# Fitting a minibinder to Sulmotoxin 1

A phenylalanine in a loop of Sulmotoxin 1, from the snake Spilotes sulphureus, is the landmark of this site, ringed by side chains of an 85-residue helical minibinder.

Target sequence: QAVGAPYGLCFQCNQKSSRDCLNPKRCPYFHRTCYTLYNSGGQWTVKGCAKMCPTAGPNERVKCCYKPECNND

Starting binder: NSPEVRRFARELLDMLRRQAAKASPEHRRIVLRIIEEFERRGPAAGSLEELNDLVHRLIVEHVSDPALQHALMQAFGQVLDKFIQ

Predicted starting complex, target first:
């Protein structure tokens, strides 16, 4: 059977000290894009999964990547 | 395969063709190769999840230029949003 990868795998957390940041987690179905949001000072604020790279708001930057676990910084 | 899967495959192929049409000559060659692989492997896909995985993998495997990769992933995501809510 032609079975693709079962799900995306990305780091998902919003606090740098959280243990949630230590290991990647299964993403919701169809969410295979990993992303990291950064504030204007260059510090990351959110890591997560998405269907497509999120649009950055004012004074923030988004970095997207497409391989498993790639948003590990 | 179901009519929904065939419709999604059609939309994905149309998206890839639009990307090839507007691409620079170098990028067009890459996208045409993706189209060729999608046409070969896509009919065997039996679900939306299998098509989603196939297109994602083809983009990652064939595209090294970050700007092209991002553009293709965004266009792909827009098609996906129409089908997966």
């Amino acid at each position: 059977q032609a079975v693709g990868a079962p799900y995306g795998l990305c780091f998902q957390c919003n606090q740098k000290s959280s243990r949630d940041c230590l290991n990647p987690k299964r993403c919701p179905y169809f969410h295979r894009t990993c992303y990291t949001l950064y504030n204007s000072g260059g510090q990351w604020t959110v890591k997560g999964c998405a269907k497509m790279c999120p649009t950055a708001g004012p004074n923030e930057r988004v970095k997207c990547c497409y391989k498993p676990e790639c948003n590990n910084d | 395969n179901s009519p929904e899967v065939r419709r999604f495959a059609r939309e994905l192929l149309d998206m890839l063709r639009r990307q090839a049409a507007k691409a620079s000559p170098e990028h067009r060659r890459i996208v045409l190769r993706i189209i060729e692989e999608f046409e070969r492997r896509g009919p065997a896909a039996g679900s939306l999840e299998e098509l989603n995985d196939l297109v994602h993998r083809l983009i990652v495997e064939h595209v090294s230029d970050p700007a092209l990769q991002h553009a293709l992933m965004q266009a792909f995501g827009q098609v996906l949003d129409k089908f997966i809510q």

Every structure and binding outcome here is predicted, not measured.

Initially, binder Leu48, Glu49 and Asn52 in helix 3, Leu80 in helix 4 and Ile84 in the tail loop surround target Phe30. Binder Asp53 and Asp81 form salt bridges with target Arg32 and Lys51, respectively, and both helices meet target Tyr66. Each round mutates the current lead, the best design so far, and its mutations carry forward only if predicted binding improves.

## Around target Phe30 and Tyr66

Round 1. With I84Q, would the binder hold the target more firmly?

Prediction: No, less firmly. Ile84 rests against target Phe30 and hydrogen-bonds through its backbone to target Lys51. Glutamine keeps the ring contact but bonds to the backbone of target Tyr29 instead. A polar amide may suit this aromatic surface poorly.

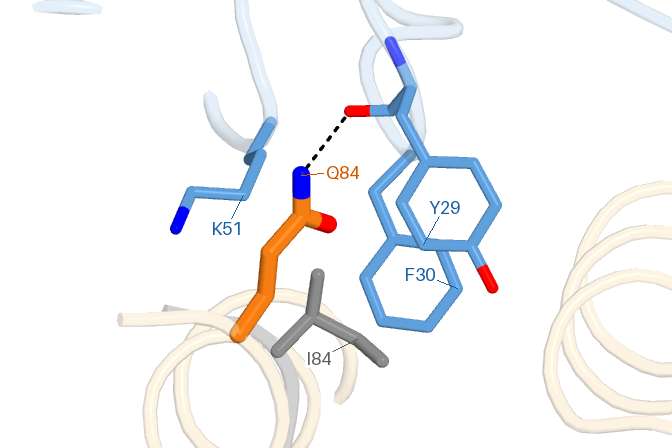
I84Q beside target Tyr29, Phe30 and Lys51, with the old side chain gray, the new one orange and target residues blue. Here and below, any dashes link polar atoms that lie close in one sampled model; the text goes by what most predictions agree on, which may be fewer bonds.

Round 2. What's the likely effect of E49V, H56Y and Q74V together?

Prediction: Likely a large loss in binding. In helix 3, Val49 still meets target Phe30, and Tyr56 keeps histidine's contacts with target Arg32 and Tyr66. In helix 4, Val74 loses glutamine's hydrogen bond to the backbone of target Cys53. Binder Val60 also leaves target Tyr66 and Lys67. No single mutation can be blamed.

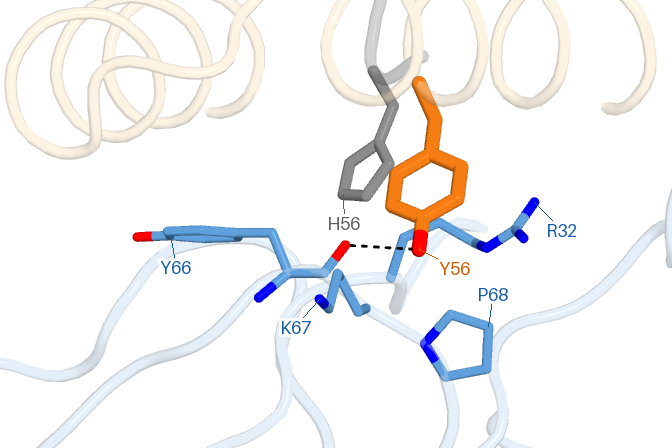
H56Y with target Arg32, Tyr66, Lys67 and Pro68.

Round 3. Does L80Y raise binding?

Prediction: It doesn't; it lowers it sharply. Leu80 lies against target Phe30 and Lys51, whereas the tyrosine variant has no reliable placement on the target. The larger ring may not fit.

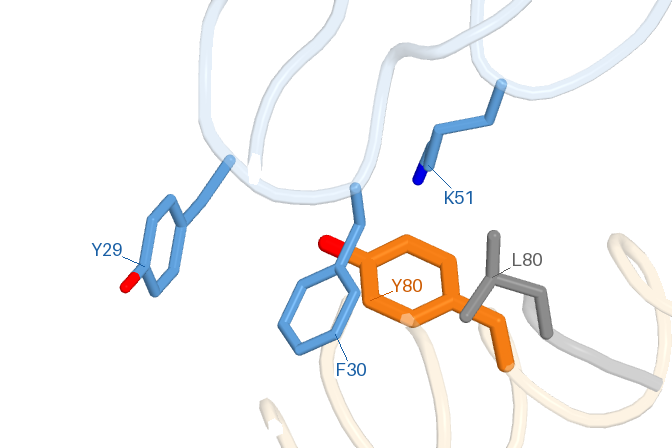
L80Y with target Tyr29, Phe30 and Lys51.

## Helix 3, target Arg32 and the supporting helices

Round 4. Is the variant with Q19E, D53G and Q78K predicted to bind more strongly?

Prediction: Yes, it appears to, and it becomes the current lead. Glycine gives up Asp53's salt bridge and its packing on target Gly4 and Ala5. Lys78 in helix 4 only grazes target Met52, where glutamine packed, and position 19 in helix 1 has no lasting target contact either way. These contacts don't explain the gain.

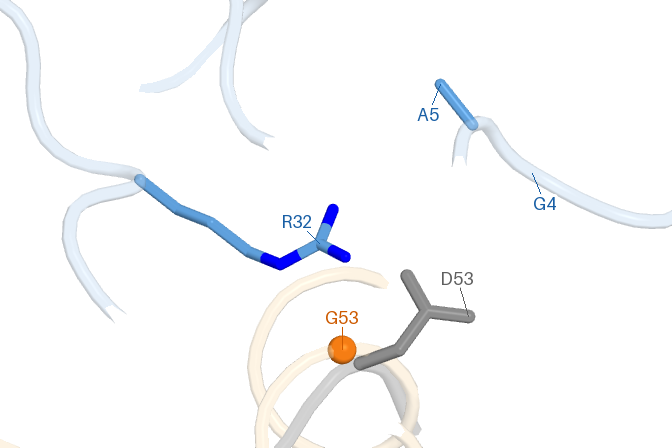
D53G with target Gly4, Ala5 and Arg32.

Round 5. Does G53W damage the interface?

Prediction: Yes, binding likely suffers badly. Where glycine hardly reaches target Arg32, tryptophan covers it along with target Pro6, Tyr7 and Gly8. However, binder Glu49 loses a salt bridge to that arginine, and binder Val60 leaves target Tyr66 and Lys67. The bulk may displace helix 3.

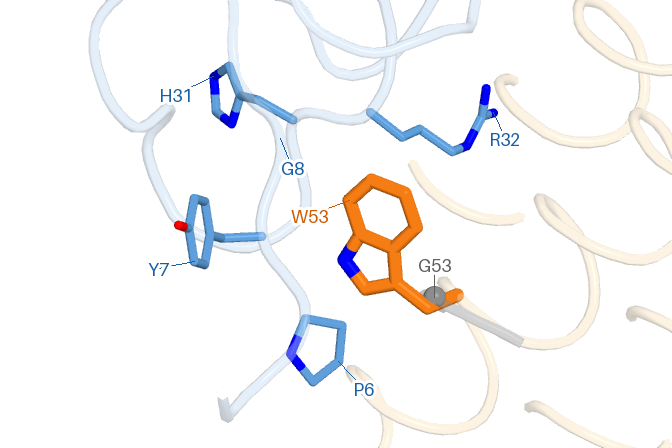
G53W with target Pro6, Tyr7, Gly8, His31 and Arg32.

Round 6. Would I30T give the binder a firmer hold?

Prediction: No, about as firm as before. Neither isoleucine nor the more polar threonine engages the target from this helix 2 position. Binder Glu61 gains contact with target Gln1, without evident benefit.

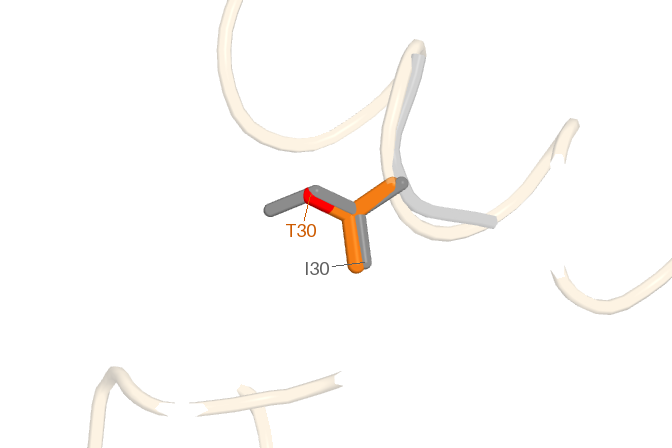
I30T, with no target residue near enough to draw.

Round 7. What's the likely effect of N52K?

Prediction: Likely a large loss in binding. Asn52 sits against target Phe30, and with lysine the binder cannot be placed with confidence. A long, positive side chain may be unwelcome near target Arg32.

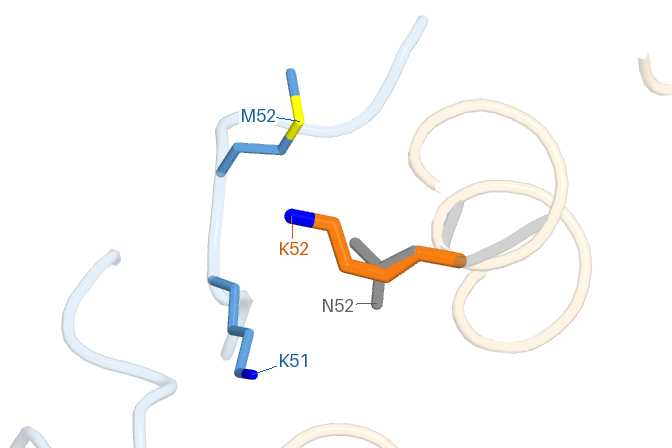
N52K with target Lys51 and Met52, the old binder overlaid on the new pose.

Round 8. Does G53D raise binding?

Prediction: It doesn't; it lowers it. Aspartate regains its salt bridge with target Arg32 and touches target Pro6, while binder Glu49 loses its own bridge and its hydrogen bond to the backbone of target Phe30. This reversal isolates glycine's benefit from the other round 4 mutations. Together with G53W, it suggests that position 53 has little room for a side chain.

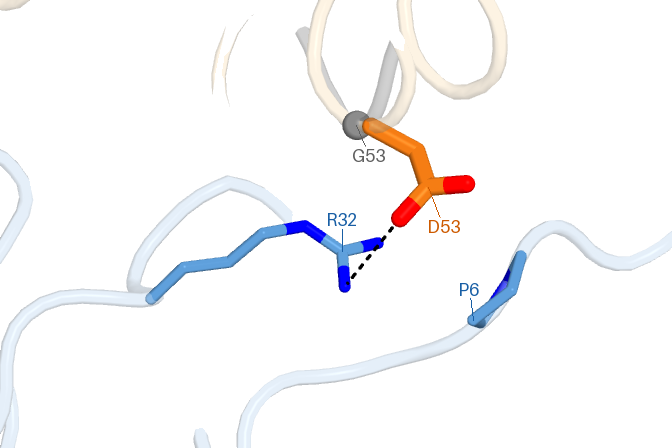
G53D with target Pro6 and Arg32.

Round 9. Is the variant with R41L, E49V and K78E predicted to bind more strongly?

Prediction: No, it appears comparable. Val49 loses glutamate's polar bonds but stays against target Tyr29 and Phe30 and adds Pro6. Position 41 in helix 2 loses a faint contact with target Gln1, and position 78 skims target Met52 with either charge. Opposing effects could be cancelling.

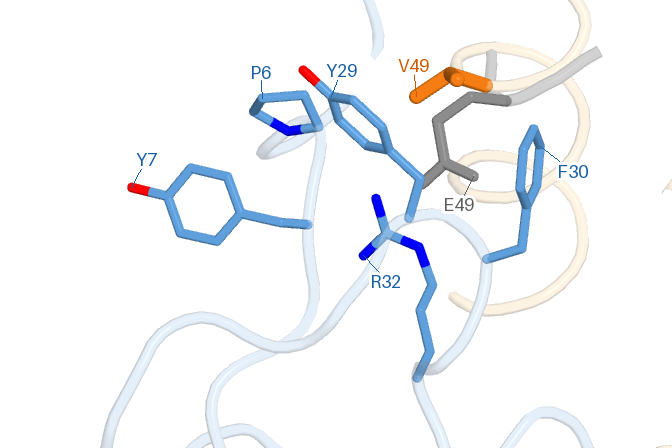
E49V with target Pro6, Tyr7, Tyr29, Phe30 and Arg32.

Round 10. Can you tell whether E49W damages the interface?

Prediction: Binding likely holds. Tryptophan gives up the salt bridge to target Arg32, spreads over target Gly4 through Tyr7 and hydrogen-bonds to the backbone of target Ala5. The wider packing may merely repay the lost polar bonds.

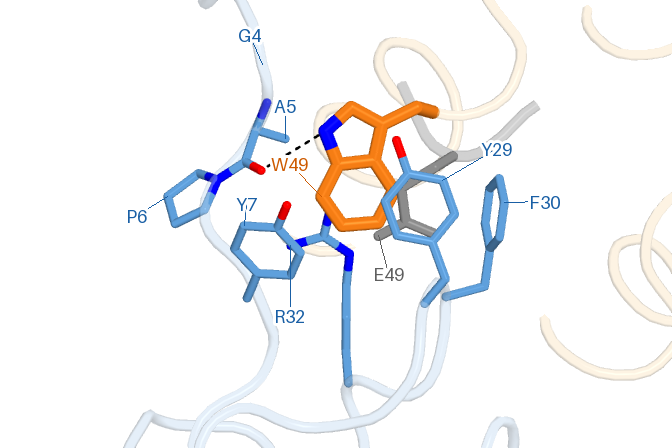
E49W with target Gly4 through Tyr7, Tyr29, Phe30 and Arg32.

## The binder's tail and target Lys51

Round 11. With Q85N, would the binder hold on more firmly?

Prediction: No, about as firmly as before. Either amide only brushes target Lys51 from the end of the tail, so shortening it probably matters little.

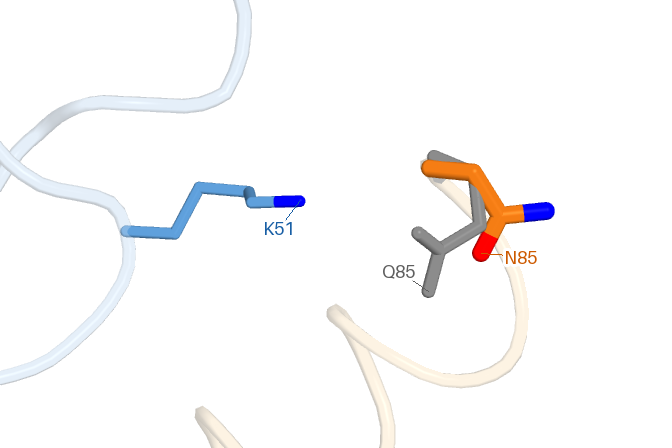
Q85N with target Lys51.

Round 12. What's the likely effect of I84W?

Prediction: Likely a loss in binding. Tryptophan keeps isoleucine's contacts and adds target Tyr29, but binder Glu49 leaves target Phe30, and binder His70 loses its hydrogen bond to target Tyr66. Accommodating the large ring may shift both helices.

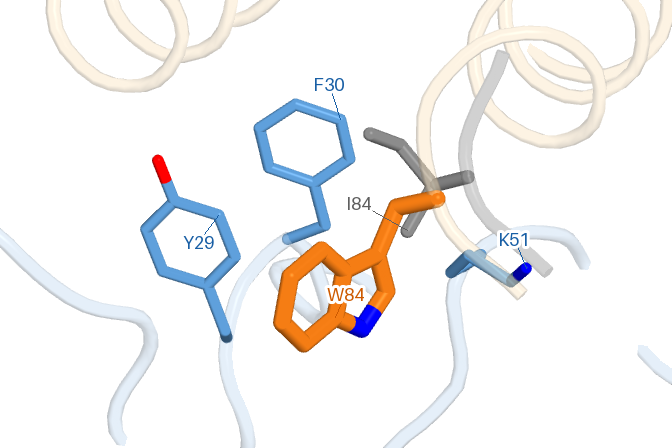
I84W with target Tyr29, Phe30 and Lys51.

Round 13. Do N52M, H56Q and I84Y together raise binding?

Prediction: They don't; they lower it greatly. In the current lead, Asn52 and Ile84 touch target Phe30, and His56 meets target Arg32 and Tyr66. The variant yields no trustworthy complex, so its contacts cannot show which mutation is responsible.

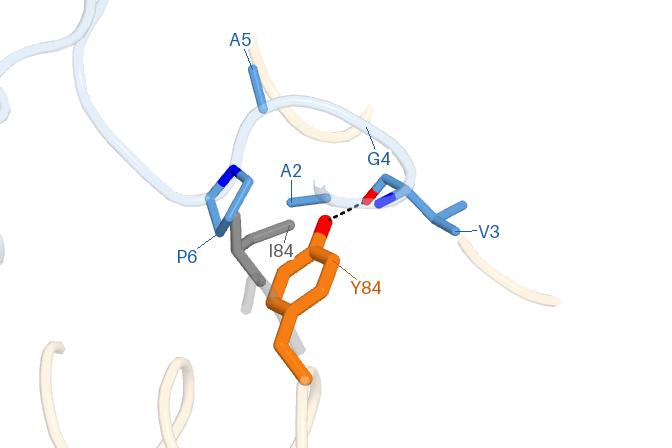
I84Y with target Ala2 through Pro6, the old binder overlaid on the new pose.

Round 14. Is the I84V variant predicted to bind more strongly?

Prediction: Yes, slightly, and it becomes the current lead. Valine preserves the packing on target Phe30 and the backbone hydrogen bond to target Lys51, which now also bonds to the backbone of binder Gln85. A smaller hydrophobic side chain may let the tail settle closer.

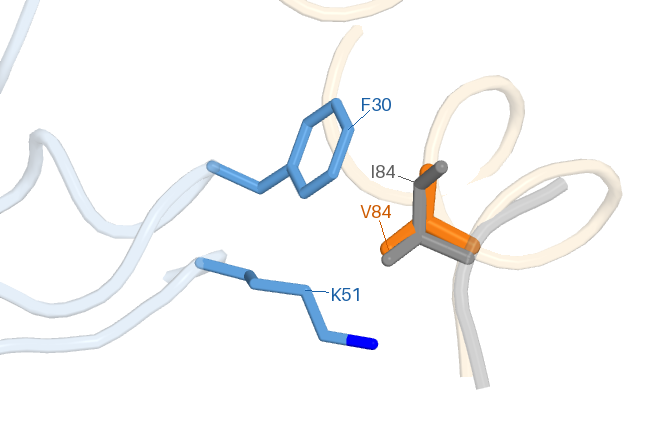
I84V with target Phe30 and Lys51.

## From target Tyr66 to Lys51 and Met52

Round 15. Does H56F damage the interface?

Prediction: Yes, binding likely suffers. Phenylalanine still lies against target Arg32 and Tyr66 but cannot make histidine's hydrogen bond to the latter's backbone. Binder Val60 also leaves target Tyr66 and Lys67. That happens in round 2 as well, where Tyr56 keeps the bond, so ring size may matter alongside polarity.

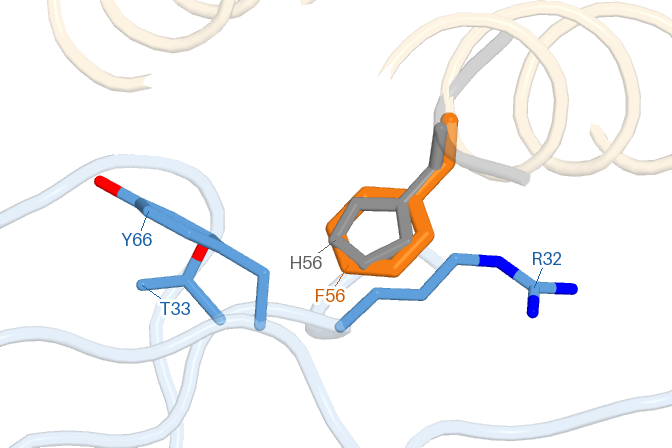
H56F with target Arg32, Thr33 and Tyr66.

Round 16. Would V84F make the binder hold on more firmly?

Prediction: No, less firmly. Phenylalanine still touches target Phe30, but the backbones of binder residues 84 and 85 lose their hydrogen bonds to target Lys51. As with tryptophan, bulk seems to be the problem.

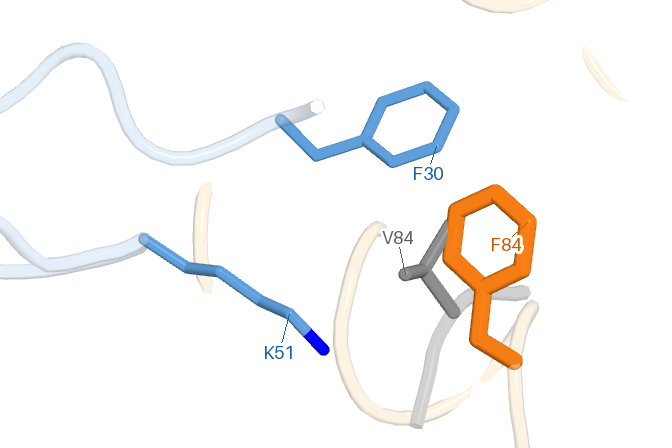
V84F with target Phe30 and Lys51.

Round 17. What's the likely effect of D81L?

Prediction: Likely a gain in binding, making this the current lead. In helix 4, aspartate's salt bridge with target Lys51 gives way to leucine packing against target Lys51 and Met52. Lysine's hydrocarbon stem and methionine offer a greasy surface, and covering it may be worth more than a charge pair competing with water.

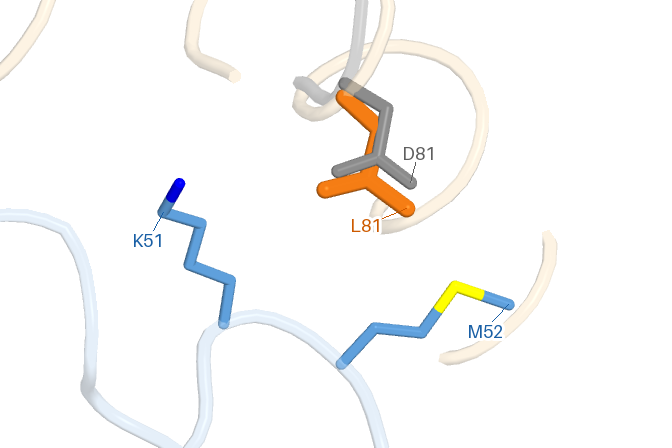
D81L with target Lys51 and Met52.

Round 18. Does F76L raise binding?

Prediction: It doesn't; binding is flat, and Phe76 stays. Neither side chain makes lasting contact with the target from this helix 4 position. Target Phe30 gains binder Leu80 and loses binder Asn52, while binder Arg57 reaches target Gly4 but nears the like charge of target Arg32. These shifts may balance out.

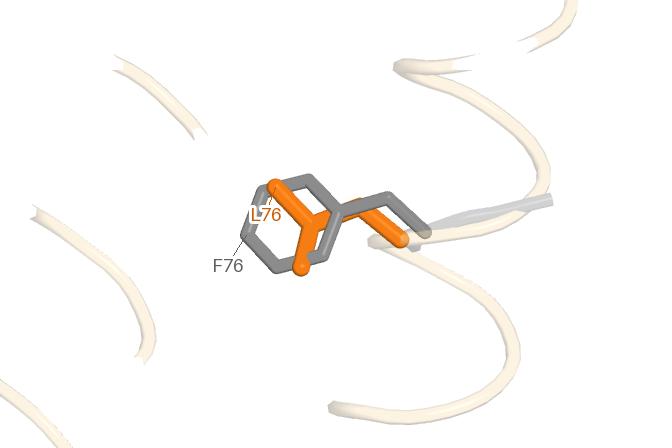
F76L, with no target residue near enough to draw.

## The whole interface

The best design comes from round 17 and carries Q19E, D53G, Q78K, D81L and I84V. Its interface is confidently modelled, and it is predicted to bind far better than the starting binder.

Final binder: NSPEVRRFARELLDMLRREAAKASPEHRRIVLRIIEEFERRGPAAGSLEELNGLVHRLIVEHVSDPALQHALMQAFGKVLLKFVQ

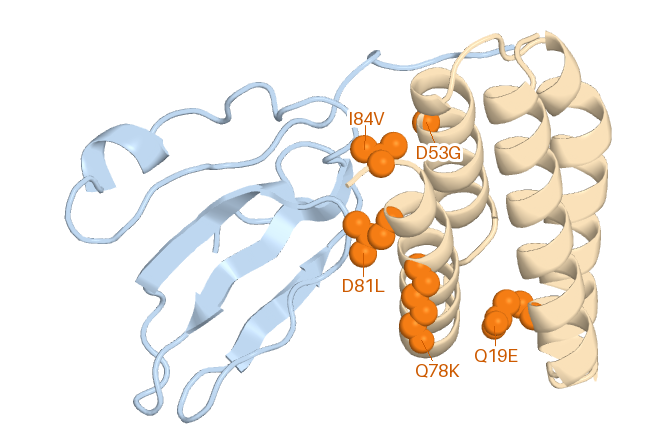
The final complex, with the target pale blue, the binder pale orange and side chains that differ from the start as orange spheres.

Around target Phe30, the predictions favor compact packing from binder Leu48, Asn52 and Val84, with Leu80 alongside at target Lys51. Position 84 does best small and hydrophobic. Position 49 is more forgiving, accepting tryptophan about as well as glutamate.

Near target Arg32 and Tyr66, they favor glycine at binder position 53 and a hydrogen-bonding histidine at 56. Binder Val60, Gln69, His70 and Met73 also hold target Tyr66, though no round tests alternatives. Over target Lys51 and Met52, they favor leucine at binder position 81.

The predictions argue against lysine at binder position 52, aspartate or tryptophan at 53, phenylalanine at 56, tyrosine at 80, and glutamine or large rings at 84. On this target, a close fit appears to count for more than added bulk or a salt bridge.